Notes on a minibinder for a phage tail assembly protein

The target is a phage tail assembly protein, or possibly one domain of it: MVQVRVHETPSAVAESPVKSDQVRDASGRVITLRELDPVQESRLTVAVGPEMAINVMYMNMYAFPAAAVADIDGEEYPLPQNPKQIEGMLAILGKSGLKAISASLRARAKDEDDEATATAAKN
The starting design is a minibinder of 87 residues: DDDDDDEEEEEEEEKEEFILSFYQFLIDILEEAGLNEKIKKIIEKSKEYVLKQAKEYSVDEVRFFIRRGMRRFKINRDIFIEALKKN

In silico complex, binder last:
């Protein structure tokens, strides 16, 4: 049974806890995130084009969050293949979606840094 | 006595140093690959934009952005270079 067909407002509001690969934005949507491997990051680099790919703010604020969206309330989204698809995802996410995704991505990066530091300290 | 102001100024300088260091690293690598004036202009515009936007972020956030940018560039270096040369 997939949650996607149930856009009952009470179900979305009274929701179950989010899973570890999910975030809930301020508007109440449950966004499932994908983790990009190096191949997918390479494809995203091609999708944004070279001028934007070296713009670290664009990549971290917009492109990576847009590419991280696997599912929103059960509706699946593929990896963006061009700037138009990135803009489309940004329009769907809005300010609330981007904020939630960005916070989650930063938290994941912090956990990775802490693990690396702890491993080094053990030695 | 404004110790908090001193700490904020130090963080702003640290953020700027991360950004400048990253863009210099990028320039150095791309110059080895045959960087031209068109590509230099693209890099300088990106640097100016990032320096302006970084004022709205903490030093920890800027460090995260730079580390991810560096990793992505290293993984995709040949793709970046080829695309930039064709443009």
């Amino acid at each position: 049974m997939v949650q996607v067909r149930v856009h009952e407002t009470p179900s979305a509001v009274a929701e179950s806890p989010v899973k570890s690969d999910q975030v809930r934005d301020a508007s109440g949507r449950v966004i499932t995130l994908r983790e990009l491997d190096p191949v997918q990051e390479s494809r995203l680099t091609v999708a944004v084009g070279p001028e934007m790919a070296i713009n670290v703010m664009y990549m971290n604020m917009y492109a990576f969050p847009a590419a991280a969206v696997a599912d929103i309330d059960g509706e699946e989204y593929p990896l963006p293949q061009n700037p138009k698809q990135i803009e489309g995802m940004l329009a769907i996410l809005g300010k609330s979606g981007l904020k939630a995704i960005s916070a989650s991505l930063r938290a994941r990066a912090k956990d990775e840094d802490d693990e690396a530091t702890a491993t080094a300290a053990k030695n | 006595d404004d110790d908090d102001d001193d700490e904020e100024e130090e963080e702003e300088e640290e953020k700027e140093e991360f950004i400048l260091s990253f863009y210099q690293f990028l320039i150095d690598i791309l110059e080895e690959a045959g960087l031209n004036e068109k590509i230099k202009k693209i890099i300088e515009k990106s640097k100016e934009y990032v320096l302006k936007q970084a004022k709205e972020y903490s030093v920890d956030e800027v460090r995260f952005f730079i580390r991810r940018g560096m990793r992505r560039f290293k993984i995709n270096r040949d793709i970046f270079i080829e695309a930039l040369k064709k443009n």

All structures and outcomes in these notes were computed, not measured, so whether any of these designs binds is unknown.

The target site is mostly helical. Its greasy part includes the target's I54, V56, M57, M61 and A109, with P50 and A53 at one end. Charged residues lie around it: E41, E51, R106, K110, E112 and D113. Target N55 sits in a loop. The binder meets this surface with three helices. From helix 1 come F22, Y23 and L26; from helix 2, I42, I43, S46, Y49 and V50. Helix 3 supplies the longest stretch, from E61 to L84. Each mutant below was built on the best design so far and compared with it.

The first mutant carried S46V, in the middle of binder helix 2. It is expected to enhance affinity, and became the best design so far. S46 had made a side-chain H-bond to the backbone of target I54. V46 gave that up and lay against target E51, I54 and N55 instead. The likely reason is that a greasy side chain suits the neighbourhood of I54 better than a small polar one.

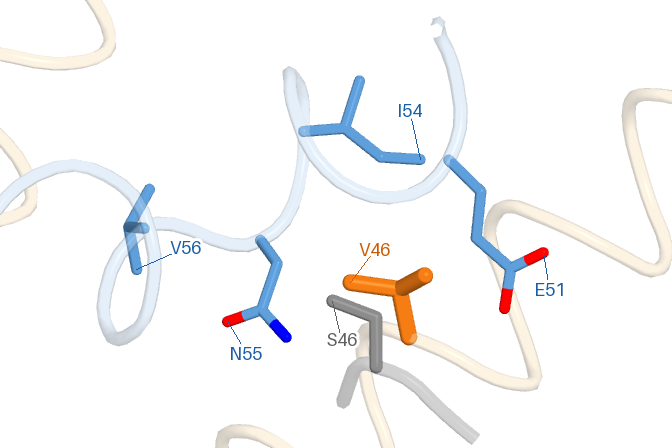
Close-up of S46V, old side chain gray, new one orange, with target residues E51, I54, N55 and V56 in blue. Dashes in these pictures mark polar contacts in a single prediction; the text goes by what most predictions agree on, which may be fewer bonds.

The next mutant was V46S + Y49S, two replacements on the same face of helix 2. It is expected to reduce affinity, so V46 and Y49 stayed. V46 had touched target E51, I54 and N55, and Y49 had covered N55. Neither serine settled into a clear position in the model. Loss of side-chain bulk probably explains the result, though the pair does not show how much each position contributed.

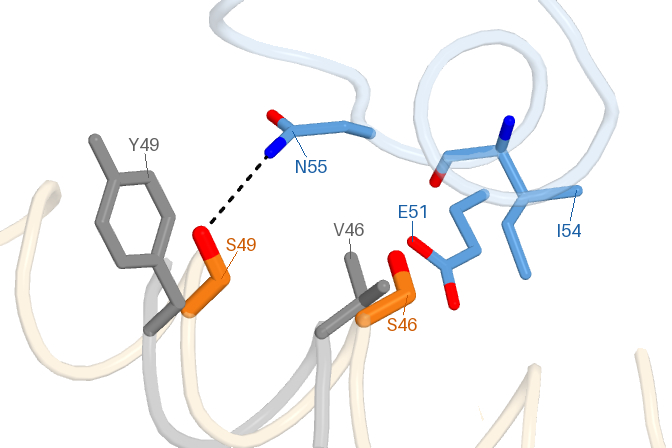
Close-up of V46S + Y49S with target residues E51, I54 and N55.

R68Y came next, alone, in binder helix 3. It is expected to hurt, and R68 was kept. R68 had rested on target F64; Y68 still did, and reached target N60 as well. Elsewhere, binder I66 lost its contact with target V56. The new side chain's own contacts do not explain the predicted loss, though the disturbance at I66 may be part of it.

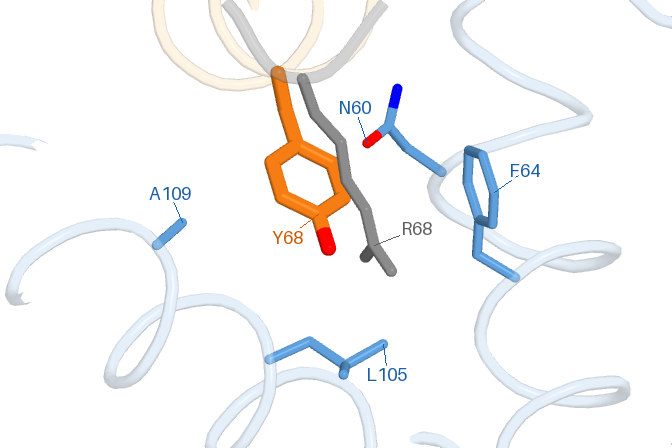
Close-up of R68Y with target residues N60, F64, L105 and A109.

The following mutant, F64I + L84F, changed two places far apart on helix 3. It brought a large predicted gain in affinity, and both replacements were carried forward. Binder F64 had touched target L105, R106 and A109; I64 met A109, K110 and D113. At the other end, L84 had touched only target P50, while F84 reached P50 and I54. The larger aromatic ring may cover more of that greasy patch, but the two effects were not separated.

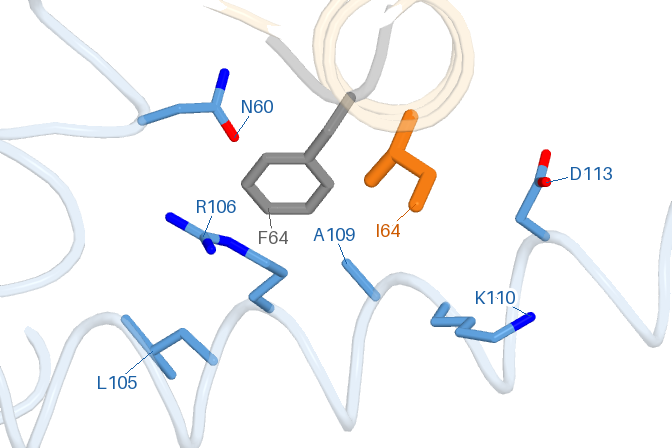
Close-up of F64I with target residues N60, L105, R106, A109, K110 and D113.

In V50N + A83K, one replacement fell in helix 2 and the other in helix 3. Predicted affinity was about unchanged, and the best design so far stood. V50 had lain against target V56 and M57. N50 kept M57 and added side-chain H-bonds to N55 and to the backbone of M57. K83 kept A83's contact with target P50 and added V46. The new polar contacts may have only made up for lost greasy contact at V56.

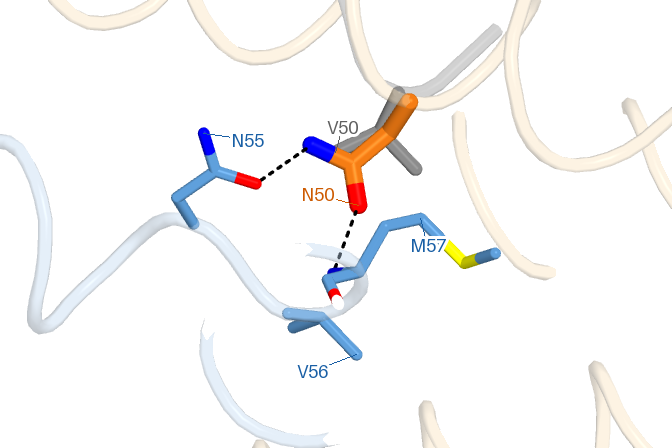
Close-up of V50N with target residues N55, V56 and M57.

Y57E + I64M paired a loop position with one in helix 3. It is expected to make little difference, and neither replacement was kept. Y57 had covered target M57 and M61, whereas E57 made only slight contact with M57. I64 had touched target A109, K110 and D113; M64 kept only A109. The contacts shrank at both positions, so they do not explain why the prediction held level.

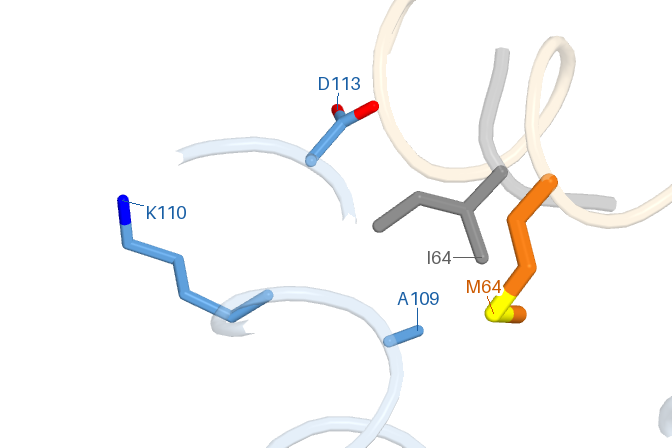
Close-up of I64M with target residues A109, K110 and D113.

R71K was a single replacement of one positive side chain by another in helix 3. No real change in affinity was predicted, and R71 stayed. R71 had made only marginal contact with target E112 and D113, and K71 made only marginal contact with E112. Keeping the positive charge near acidic target residues probably left the position much as it was.

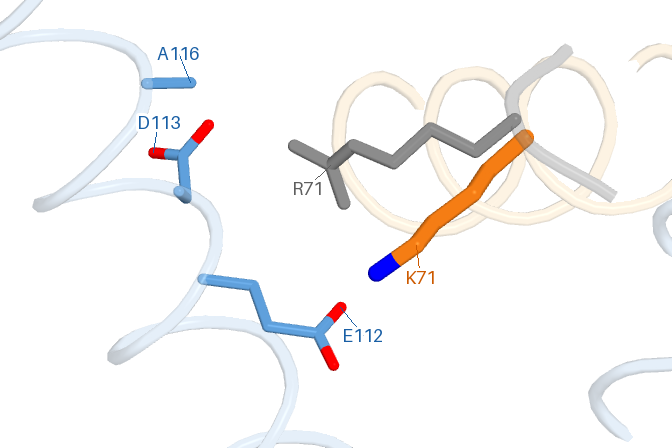
Close-up of R71K with target residues E112, D113 and A116.

I42V + R68K made two conservative replacements, in helix 2 and helix 3. Predicted affinity again came out about even, and the best design so far was unchanged. V42 kept I42's contact with target E51, and K68 kept R68's contact with target F64. Similar side chains making similar contacts fit a flat result.

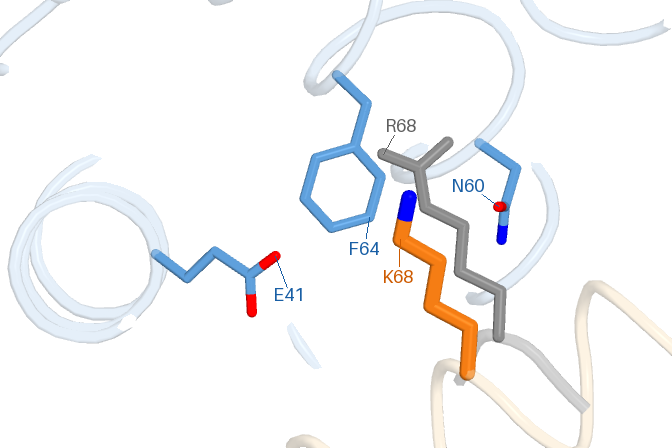
Close-up of R68K with target residues E41, N60 and F64.

F65Q, alone, replaced an aromatic side chain in helix 3 with a polar one. It is expected to reduce affinity, and F65 was kept. F65 had lain against target M57, N60 and M61. Q65 still touched all three and gained a side-chain H-bond to N60, but binder V50 lost its contacts with target V56 and M57. A polar side chain is probably a poorer partner for the two methionines, and the H-bond did not make up for it.

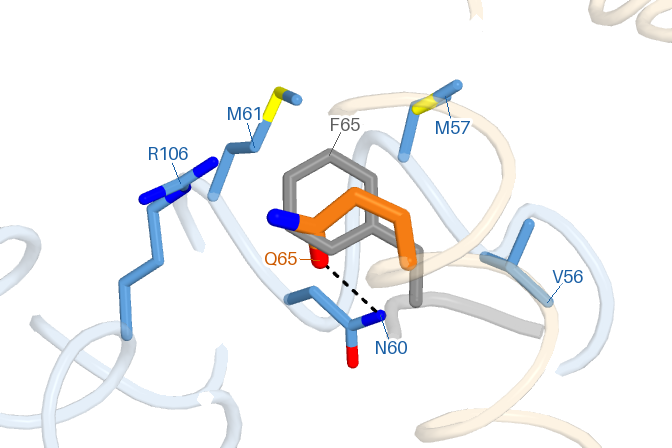
Close-up of F65Q with target residues V56, M57, N60, M61 and R106.

I75V + A83L altered two greasy positions in helix 3. The prediction barely moved, and neither replacement was adopted. V75 made weaker contact with target P38 than I75 had. L83 extended A83's contact with target P50 to T45 and V46. The smaller valine and the larger leucine may have offset each other, but the pair cannot show that.

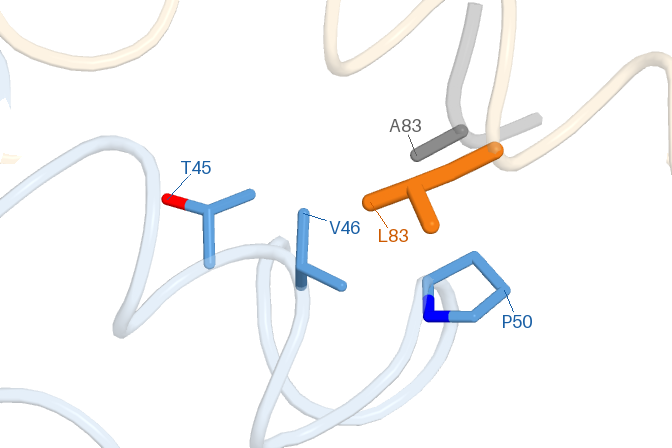
Close-up of A83L with target residues T45, V46 and P50.

F65N + R71Y, both in helix 3, followed. A large predicted loss resulted, and both original residues stayed. N65 kept contact with target M57 and N60 and gained a side-chain H-bond to N60, but lost M61. Y71 only grazed target E41, where R71 had grazed E112 and D113. Binder Y23 and I66 also lost contacts with target V56. Less greasy cover at 65 and a lost positive charge at 71 may both matter; their shares are unknown.

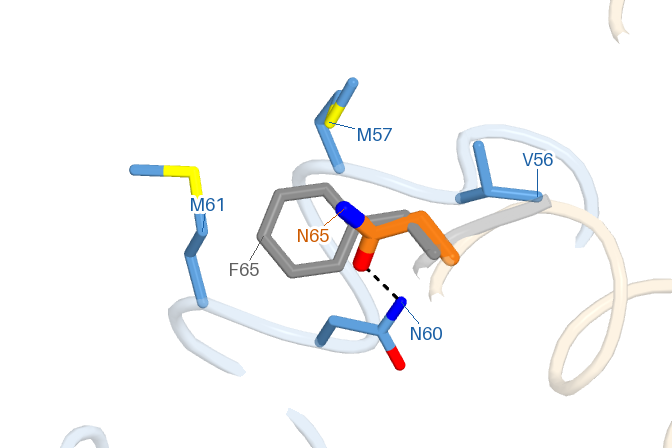
Close-up of F65N with target residues V56, M57, N60 and M61.

I66L + N76W placed two larger or reshaped side chains in helix 3. It is expected to hurt, and the best design so far stayed in place. L66 kept I66's contact with target V56. W76 exchanged N76's contact with target S42 for contacts with P38 and E41. The contact list alone does not explain the loss, though a bulky indole may fit poorly beside acidic E41.

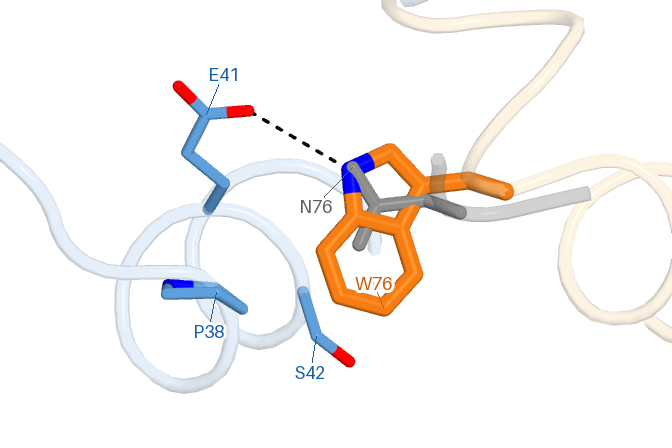
Close-up of N76W with target residues P38, E41 and S42.

F65S + I66V trimmed two neighbouring side chains in helix 3. Predicted affinity stayed about the same, and neither replacement was kept. S65 lost target M61 but kept M57 and N60, with a side-chain H-bond to N60. V66 only grazed target V56. Meanwhile, binder V50 gained contact with target N55, and V62 with M57. Those new contacts may have offset the smaller side chains.

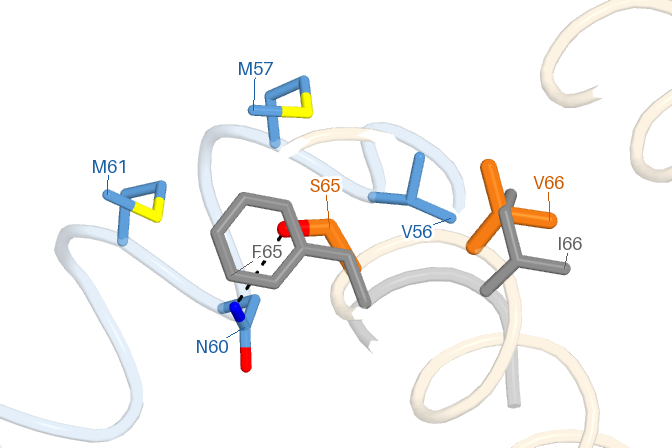
Close-up of F65S + I66V with target residues V56, M57, N60 and M61.

F80Y + F84N changed two aromatic positions near the end of helix 3. The pair is expected to reduce affinity greatly, and both phenylalanines stayed. Y80 kept F80's contacts with target T45 and A53 but lost I54. F84 had covered target P50 and I54, while N84 held no lasting contact with the target. Losing that greasy cover is a likely cause, although F80Y was not tested apart from it.

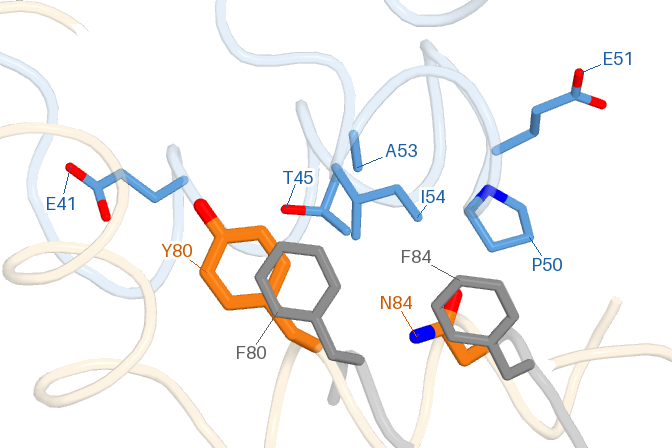
Close-up of F80Y + F84N with target residues E41, T45, P50, E51, A53 and I54.

N76H + F80I replaced two residues one turn apart in helix 3. It is expected to enhance affinity, and both replacements were carried forward. N76 had touched target S42; H76 kept that contact, added E41 and made an H-bond to E41. I80 kept target T45 and A53 but gave up I54. The polar contact with acidic E41 is a plausible source of the gain, but the two replacements were not separated.

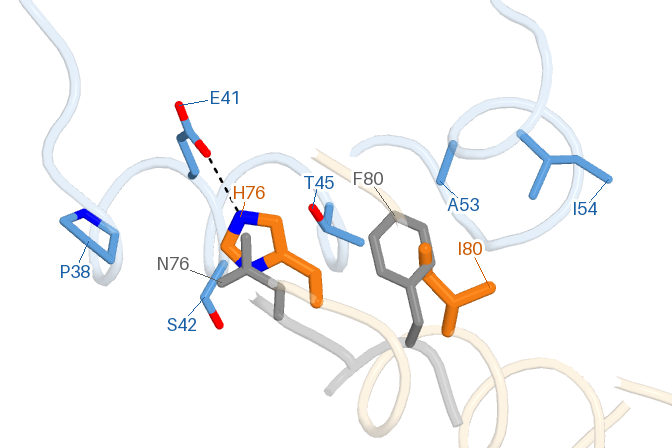
Close-up of N76H + F80I with target residues P38, E41, S42, T45, A53 and I54.

F65H + A83Y put new ring-bearing side chains at two helix 3 positions. It gave a large predicted loss, and neither was kept. H65 kept target M57 and N60, added a side-chain H-bond to N60 and lost M61. Y83 reached target V46, G49 and P50, with an H-bond to the backbone of V46. The added contacts did not pay off, perhaps because histidine is more polar than phenylalanine; any harm from Y83 cannot be told apart.

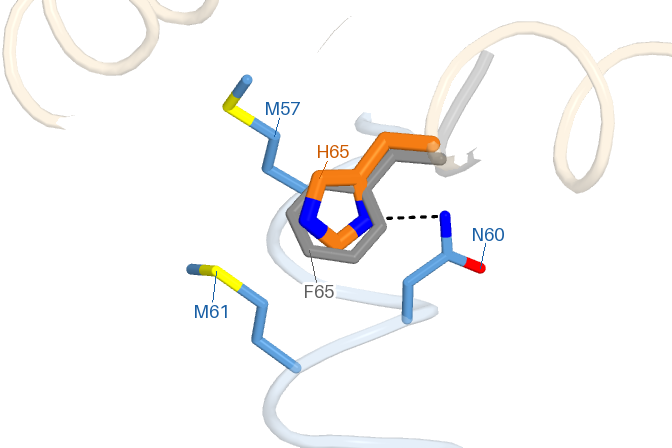
Close-up of F65H with target residues M57, N60 and M61.

V50F, alone, enlarged a greasy side chain in helix 2. It is expected to reduce affinity, so V50 remained. F50 touched the same target residues as V50, V56 and M57. Binder Y49 gained contact with target M57, but I66 lost V56. The larger ring probably crowded a place that valine already filled.

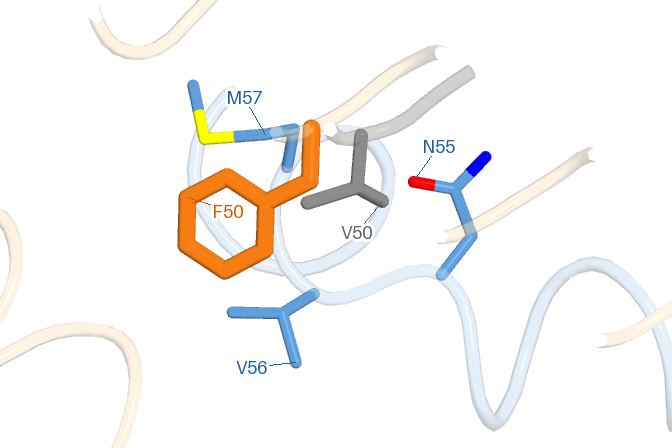
Close-up of V50F with target residues N55, V56 and M57.

R68N + N87Q joined a helix 3 position to the binder's final residue. The mutant is expected to help, and became the best design so far. R68 had by then only grazed target N60, L105 and A109, whereas N68 made an H-bond to N60. Q87, like N87, only grazed target P50. The shorter polar side chain probably suits N60, though N87Q was not tested separately.

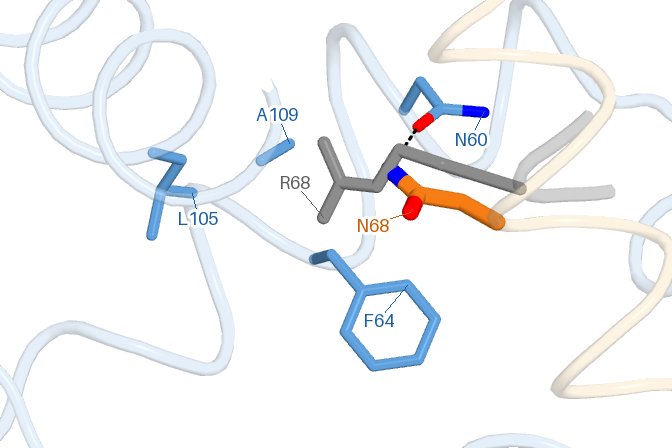
Close-up of R68N with target residues N60, F64, L105 and A109.

E61D + F73V made two helix 3 side chains smaller. No clear change in affinity was predicted, and both original residues stayed. D61 kept E61's contact and salt bridge with target R106. Neither F73 nor V73 held a lasting contact with the target. The preserved negative charge fits the even result.

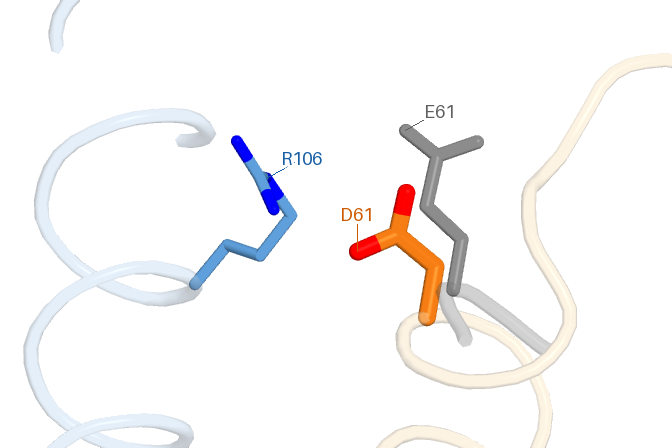
Close-up of E61D with target residue R106.

The best design overall was therefore the R68N + N87Q mutant, which also carries S46V, F64I, L84F, N76H and F80I. Its affinity is predicted to be far better than that of the starting design: DDDDDDEEEEEEEEKEEFILSFYQFLIDILEEAGLNEKIKKIIEKVKEYVLKQAKEYSVDEVRIFIRNGMRRFKIHRDIIIEAFKKQ

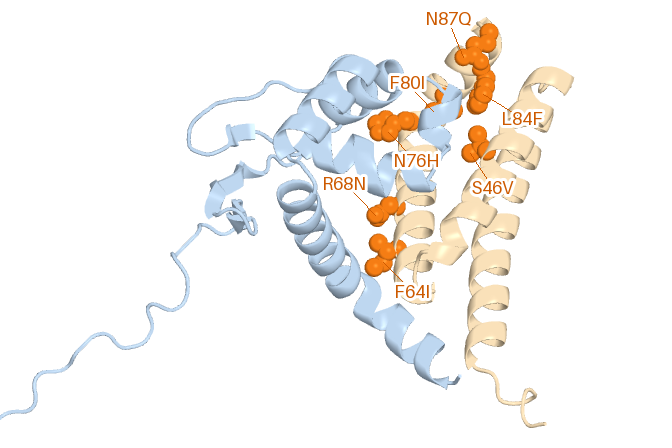
The whole final complex, target pale blue and binder pale orange, with side chains that differ from the start as orange spheres.

For this target, the predictions favor a binder with a greasy core and selected polar contacts at its edges. In helix 2, position 46 favors valine over serine beside target I54. Position 50 favors a side chain no larger than valine; asparagine was tolerated in a pair. In helix 3, phenylalanine is the safest choice at 65, over target M57, N60 and M61. Glutamine there was predicted to hurt by itself, and asparagine and histidine fared badly in pairs, but serine held level alongside I66V. Phenylalanine also looks favorable at 84, against target P50 and I54, where asparagine should be avoided, though both were tested only in pairs.

Around this core, charge and size matter. A negative side chain at 61 can pair with target R106, and a positive one at 71 suits the acidic residues nearby. Position 76 appears to favor histidine near target E41 over tryptophan, and position 68 favors asparagine near N60 over tyrosine; the favorable replacements at both came in pairs. An added H-bond is no guarantee of a gain, especially when it costs greasy contact.